The target is a 4-vinyl reductase 4VR domain-containing protein from unclassified Candidatus Altiarchaeales.

Target sequence: MESIQLEREEILEIKKLINSILGKSARGLFYSIGQIIGRNIAKKAMNKNREKYFNKAGDIILKRNIAEFISFEGDVITTKNCVEVLDEKKIASDANKCHIMRGLIVALYEVYQNKKRYCEELECQSLGAERCVFKIEKEAF

Starting nanobody, numbered sequentially rather than by an antibody scheme: QVQLVESGGGLVQAGGSLRLSCAASGFTIKNLDVAWYRQAPGKEREWVAAIYFSGDVTKYADSVKGRFTISRDNAKNTVYLQMNSLKPEDTAVYYCYVFTRRDYWGQGTQVTVSA

The two are predicted to dock like this:
Amino acid sequence: MESIQLEREEILEIKKLINSILGKSARGLFYSIGQIIGRNIAKKAMNKNREKYFNKAGDIILKRNIAEFISFEGDVITTKNCVEVLDEKKIASDANKCHIMRGLIVALYEVYQNKKRYCEELECQSLGAERCVFKIEKEAF
Amino acid sequence: QVQLVESGGGLVQAGGSLRLSCAASGFTIKNLDVAWYRQAPGKEREWVAAIYFSGDVTKYADSVKGRFTISRDNAKNTVYLQMNSLKPEDTAVYYCYVFTRRDYWGQGTQVTVSA
Repeated sequence: MESIQLEREEILEIKKLINSILGKSARGLFYSIGQIIGRNIAKKAMNKNREKYFNKAGDIILKRNIAEFISFEGDVITTKNCVEVLDEKKIASDANKCHIMRGLIVALYEVYQNKKRYCEELECQSLGAERCVFKIEKEAF
Repeated sequence: QVQLVESGGGLVQAGGSLRLSCAASGFTIKNLDVAWYRQAPGKEREWVAAIYFSGDVTKYADSVKGRFTISRDNAKNTVYLQMNSLKPEDTAVYYCYVFTRRDYWGQGTQVTVSA
């Protein structure tokens, strides 16, 4: 199956439209969309060796230009210039966070660990941080 | 102590070649994103090339595509930038950069390309 190409600006405009229609409900939709993407990457990266799995997953993410940089350090994931980062820095708003990327990341961990997980974004470039920082959590609090 | 040390810079005539090295100590460069940046006098630091995780994925700035090659030797904990067909506009200080939760920068190595 071949990949298709979308421009980053098209993705951002689609997110803006969905946010305008669904408001707060859009967060969960973007997270679910991300999980679909992440599960597909996880299938292609699957390996019993944890290091090789995350290396391959990272290679796919970077080759597809989903992010410019990504680092997996235990349960903390850092990205720079992921596809969801807004060109303008916005006032802190949950709607401006990288919810698709959250879902993508959580799917990588859920598939590998065969356990339910949650991914939260602790710092976001769209809200003024220098990079996006995500954390995998074992369950809701 | 974590260090990145660049080497291999120098003076070369246009059309020549240089190979830059970035040796890491105090941490393992294996499985990390590594990039080269450069900064010409009076200009902002600009991205040049990157090599990712397994080394199967590399990216280059348009200005260096086809002339520069980034590579990795994990046994030596080192990343290389082979620069061919050098031009005067390639004159800059070249910096190695490793992406983690923190930014790690080398101190830079000067490359000067004479006409």

Every structure and every change in binding described here is computed, not measured.

## Trial 1: N31F

N31F puts an aromatic ring in CDR1, where the asparagine hydrogen-bonds to and rests against target E51 and N55. The swap likely makes the nanobody a looser binder than the starting design, which remains the incumbent, or best design so far. The variant has no reliable predicted placement, but a plausible cause is that phenylalanine cannot replace the amide's hydrogen bonds to this polar patch.

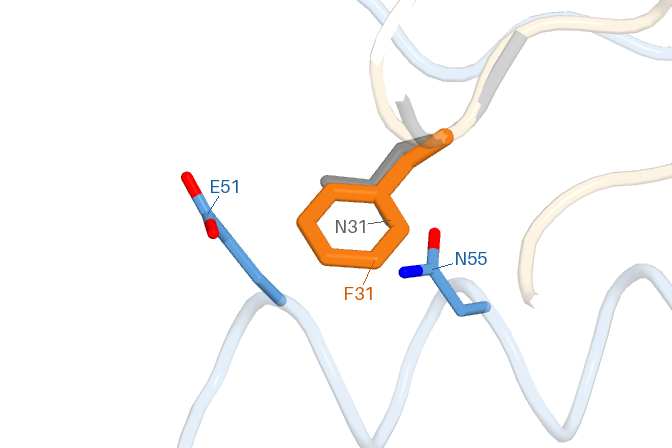
N31F beside target E51 and N55, with the old side chain gray, the new one orange and target residues blue. These views use one predicted model apiece and draw its polar contacts as dashes; the text follows the consensus of the predictions, so the two can differ.

## Trial 2: D56M

D56M removes a CDR2 negative charge that lies near another, on target D59. With the swap in the sequence, predicted affinity is essentially unchanged, and the incumbent stays. Methionine finds no consistent partner on the target, and the repulsion it relieves probably costs little.

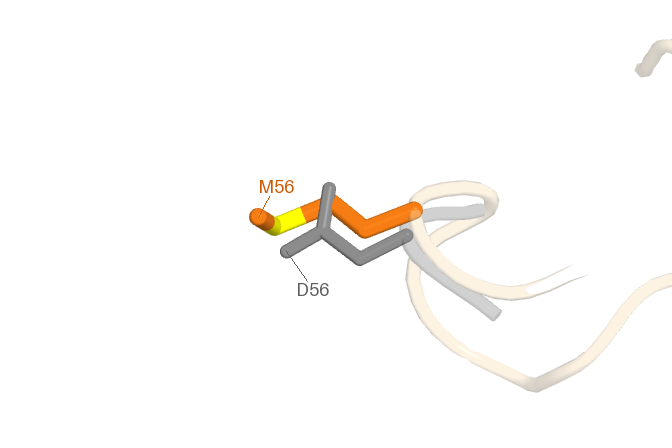
D56M, with no target residue near enough to be drawn.

## Trial 3: T100S

T100S trims a methyl group from a CDR3 residue whose backbone hydrogen-bonds to target R131. The resulting sequence is predicted to bind about as tightly as the incumbent and is not adopted. Serine keeps the backbone bond and adds a hydrogen bond to target E73, which may do little more than replace one to water.

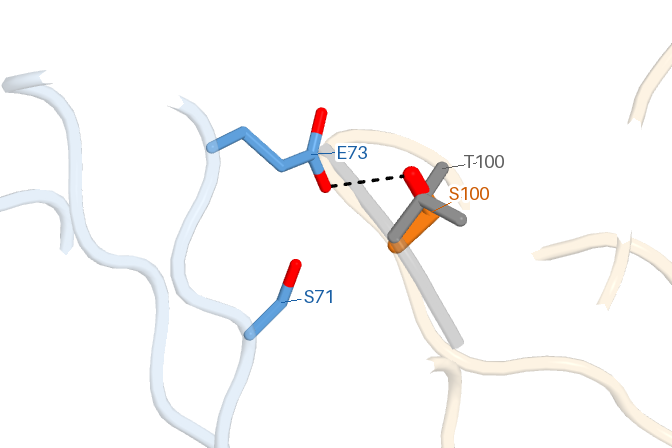
T100S with target S71 and E73.

## Trial 4: Y97L

Y97L replaces a CDR3 tyrosine that lies against F69, on a target strand. This variant is expected to bind worse than the incumbent, so Y97 stays. Its new contacts are uncertain, but the outcome suggests that hydrophobicity alone is insufficient: leucine lacks the reach and flat face that tyrosine offers F69.

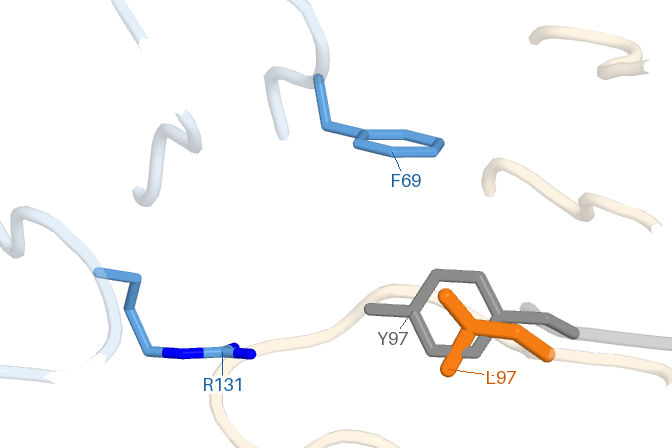
Y97L with target F69 and R131.

## Trial 5: F53L

F53L shrinks a CDR2 side chain that touches both a target helix, at N55, G58, D59 and L62, and a strand, at I70 and F72. If the binder takes on this swap, its engagement with the target will likely be greatly enhanced. The variant becomes the incumbent.

Leucine nestles against target N55 and F72, and its backbone gains a hydrogen bond to D59. Elsewhere, binder D33 loses its hydrogen bond to the target I70 backbone, while binder A35 and V57 lose touch with target F69 and K63, respectively. The smaller side chain may let the loop settle better against the helix, with fit mattering more than breadth of contact.

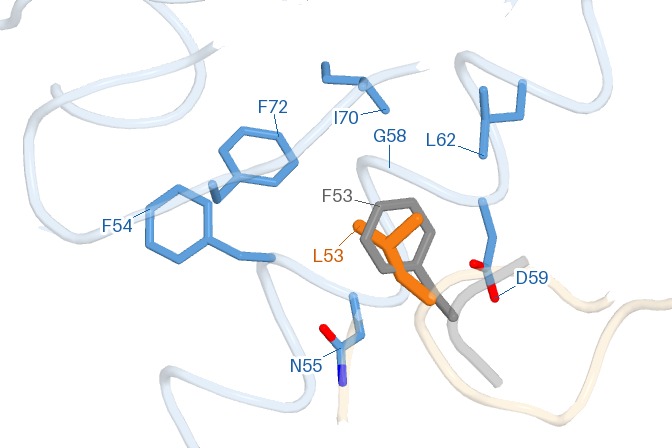
F53L among target F54, N55, G58, D59, L62, I70 and F72.

## Trial 6: D103E

D103E lengthens an acidic CDR3 side chain that, in the incumbent, forms salt bridges with target K80 and R131 and sits near the like-charged E130. The swap likely makes binding neither tighter nor looser, and it is set aside.

Glutamate lies along target K80 and keeps only that salt bridge. Binder D33 and Y52 lose contact with target F69 and K63, respectively, and binder T100 loses its backbone bond to R131. The site appears to tolerate some repositioning of the negative charge.

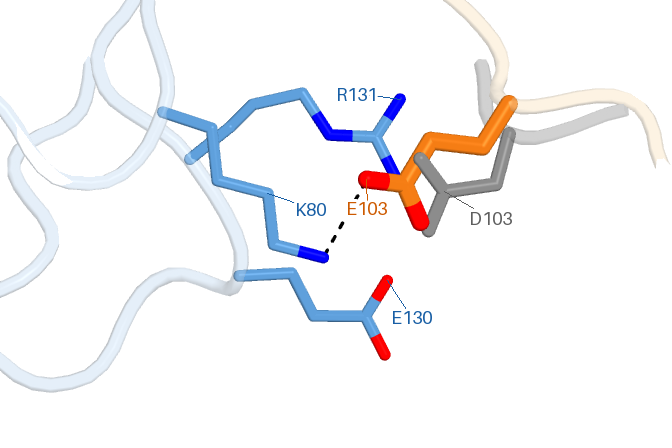
D103E with target K80, E130 and R131.

## Trial 7: F99L

F99L replaces a CDR3 ring spread across the target strands at F69, I70, S71, T78, T79 and K80. Once this swap is in the sequence, predicted affinity is higher, and it joins F53L in the incumbent.

Leucine still covers target F69, T78, T79 and K80, while binder A35 and Y37 come into contact with F69. The backbone of binder T100 gains a hydrogen bond to target S71, and both T100 and its neighbor R101 give up backbone bonds to target R131. Less bulk plausibly lets the binder sit more snugly on the strands.

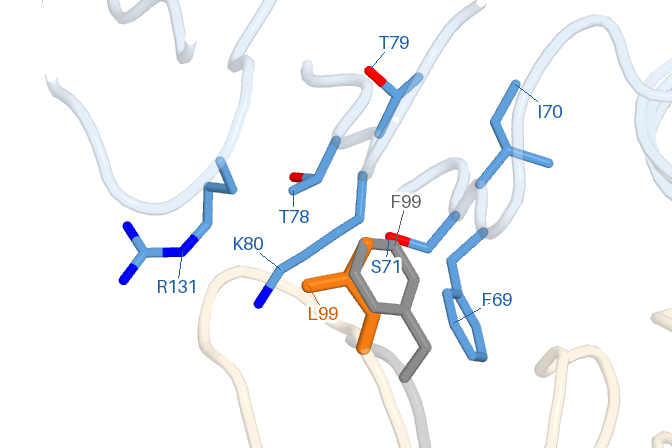
F99L with target F69, I70, S71, T78, T79, K80 and R131.

## Trial 8: Y52S

Y52S removes a CDR2 ring that now rests on the target helix at D59, L62 and K63. The sequence containing it is predicted to bind far more loosely than the incumbent, which keeps Y52.

Serine hydrogen-bonds to target D59, but the ring's packing is gone, as are the backbone bonds from binder L53 to D59 and binder T100 to target S71. Binder D56 also approaches the like charge of D59. Renewed contacts from binder D33 and V57 to target I70 and K63 apparently cannot make up for these changes.

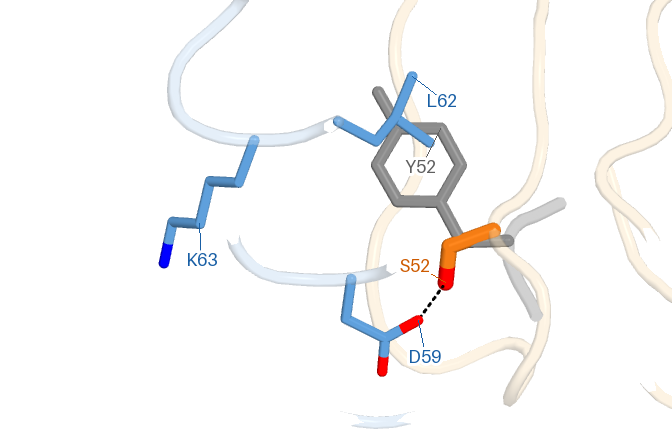
Y52S with target D59, L62 and K63.

## Trial 9: S54R

S54R places a long, positive side chain in CDR2, where serine hydrogen-bonds to target D59 through both backbone and hydroxyl. This variant is expected to bind much worse, and the incumbent stands. No dependable bound structure emerges. Although arginine could in principle pair with an aspartate, it probably cannot reproduce serine's compact hydrogen-bond geometry.

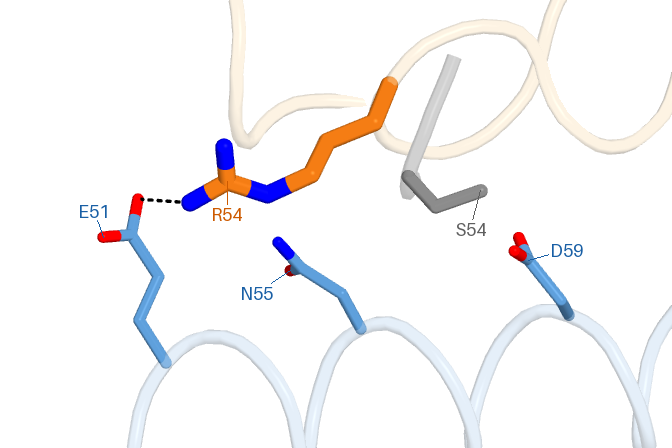
S54R with target E51, N55 and D59.

## Trial 10: D103L

D103L substitutes a hydrophobic side chain for the aspartate that bridges target K80 and R131. If the binder takes it on, engagement will likely be severely impaired, so the incumbent is retained. The variant's position on the target is unresolved. Since glutamate is tolerated here, loss of the negative charge is the likeliest explanation.

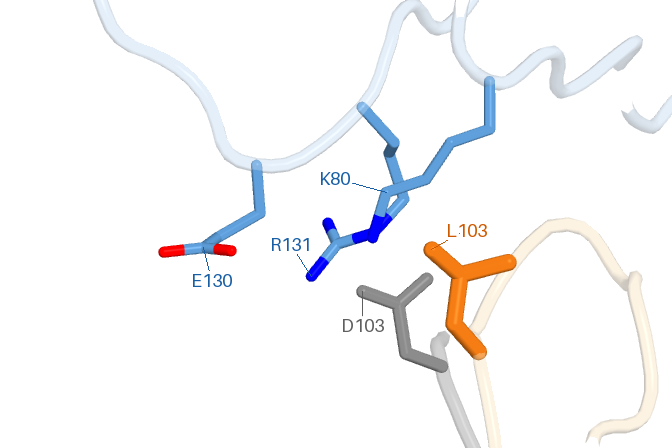
D103L laid onto the incumbent's pose, with target K80, E130 and R131.

## Trial 11: S54Y

S54Y exchanges the serine bonded to target D59 for a residue that carries its hydroxyl on a large ring. The swap likely makes a far looser binder than the incumbent and is dropped. Its contacts cannot be assigned with confidence. Taken with S54R, the outcome suggests that this position needs a short side chain to hold a hydrogen-bond donor close to D59.

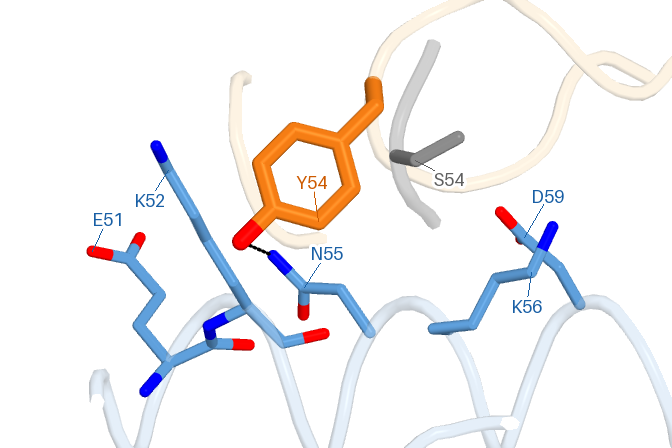
S54Y with target E51, K52, N55, K56 and D59.

## Trial 12: D103K

D103K reverses the charge of the residue paired with target K80 and R131. With lysine in place, predicted affinity is much lower, and the incumbent keeps D103. Modelling yields no trustworthy arrangement of the complex. Lysine, like leucine, cannot form those salt bridges and may also repel the basic pair, with nearby target E130 apparently no substitute as a partner.

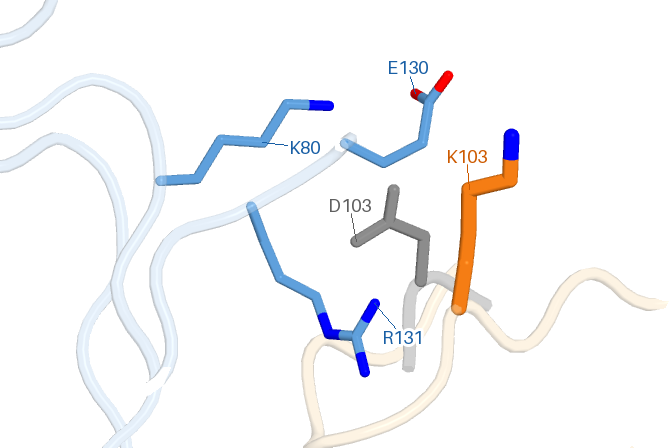
D103K with target K80, E130 and R131.

## Trial 13: Y52R

Y52R trades the ring lying on target D59, L62 and K63 for a flexible, positive side chain. This sequence is predicted to bind much more loosely, leaving the incumbent in place. Where the variant would sit is unclear. Because both serine and arginine fare poorly, the helix seems to favor a broad aromatic surface over a polar partner for D59.

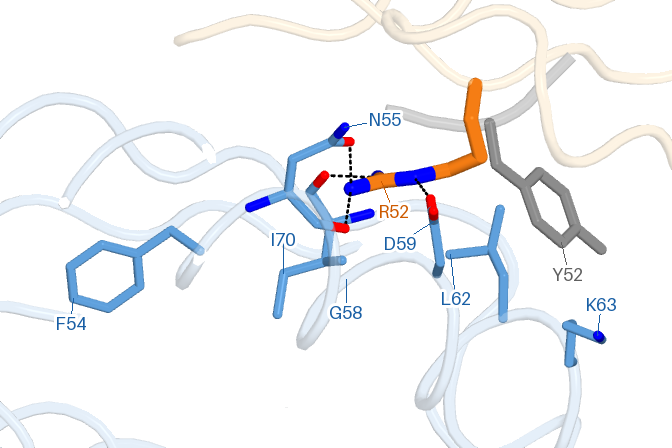
Y52R with target F54, N55, G58, D59, L62, K63 and I70.

## Trial 14: Y97R

Y97R introduces a charge where tyrosine meets target F69. The variant is expected to bind far worse than the incumbent and is not kept. It has no convincing bound geometry to inspect, but together with Y97L it suggests that ring-against-ring packing matters here.

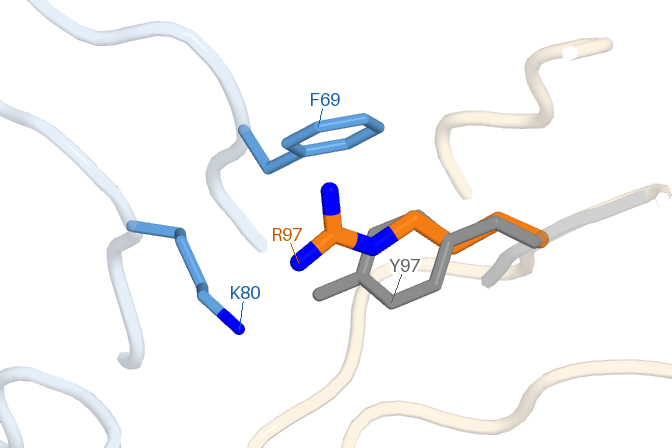
Y97R laid onto the incumbent's pose, with target F69 and K80.

## Trial 15: D33A

D33A removes a CDR1 carboxylate that presses against target L62 and F69. If the binder takes on this swap, its engagement will likely be enhanced, and the variant becomes the incumbent.

Alanine keeps the contact with target F69, although binder Y37 no longer reaches that ring and binder R101 loses its backbone hydrogen bond to target E73. The gain probably comes from no longer having to strip water from a charge beside hydrophobic residues.

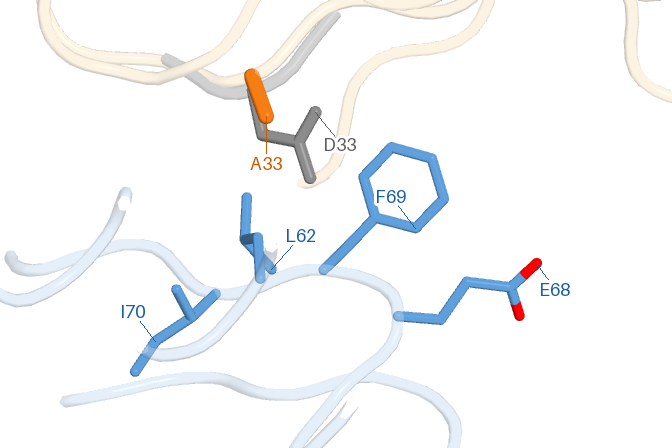
D33A with target L62, E68, F69 and I70.

## What the target wants from a binder

The best design overall is D33A+F53L+F99L, which has a confidently modelled interface and is predicted to bind far better than the starting nanobody.

Final sequence: QVQLVESGGGLVQAGGSLRLSCAASGFTIKNLAVAWYRQAPGKEREWVAAIYLSGDVTKYADSVKGRFTISRDNAKNTVYLQMNSLKPEDTAVYYCYVLTRRDYWGQGTQVTVSA

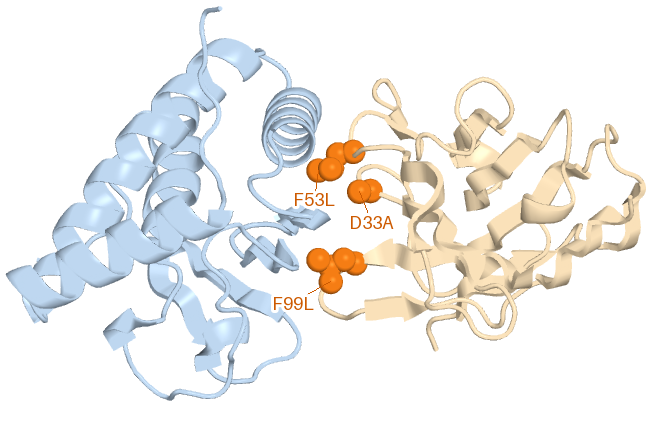
The whole final complex, with the target pale blue, the binder pale orange and the side chains of D33A+F53L+F99L as orange spheres.

Along the target's helical surface, the predictions favor an aromatic ring at binder position 52, leucine over phenylalanine at 53, and a small hydrogen-bond donor at 54 facing target D59. They also favor the binder's polar N31 beside target E51 and N55.

On the strands, they favor surrounding target F69 with a small uncharged residue at binder position 33, an aromatic ring at 97 and leucine at 99. Binder position 103 calls for a negative charge near target K80 and R131, with aspartate and glutamate serving about equally. Binder positions 56 and 100 are indifferent to the swaps tried.

The changes to avoid, by these predictions, are bulky replacements at binder positions 31 and 54, loss of either tyrosine ring at 52 or 97, and removal or reversal of the charge at 103. Trading a ring for leucine is favored at 53 and 99 but disfavored at 97, so each ring must be judged by the surface it meets.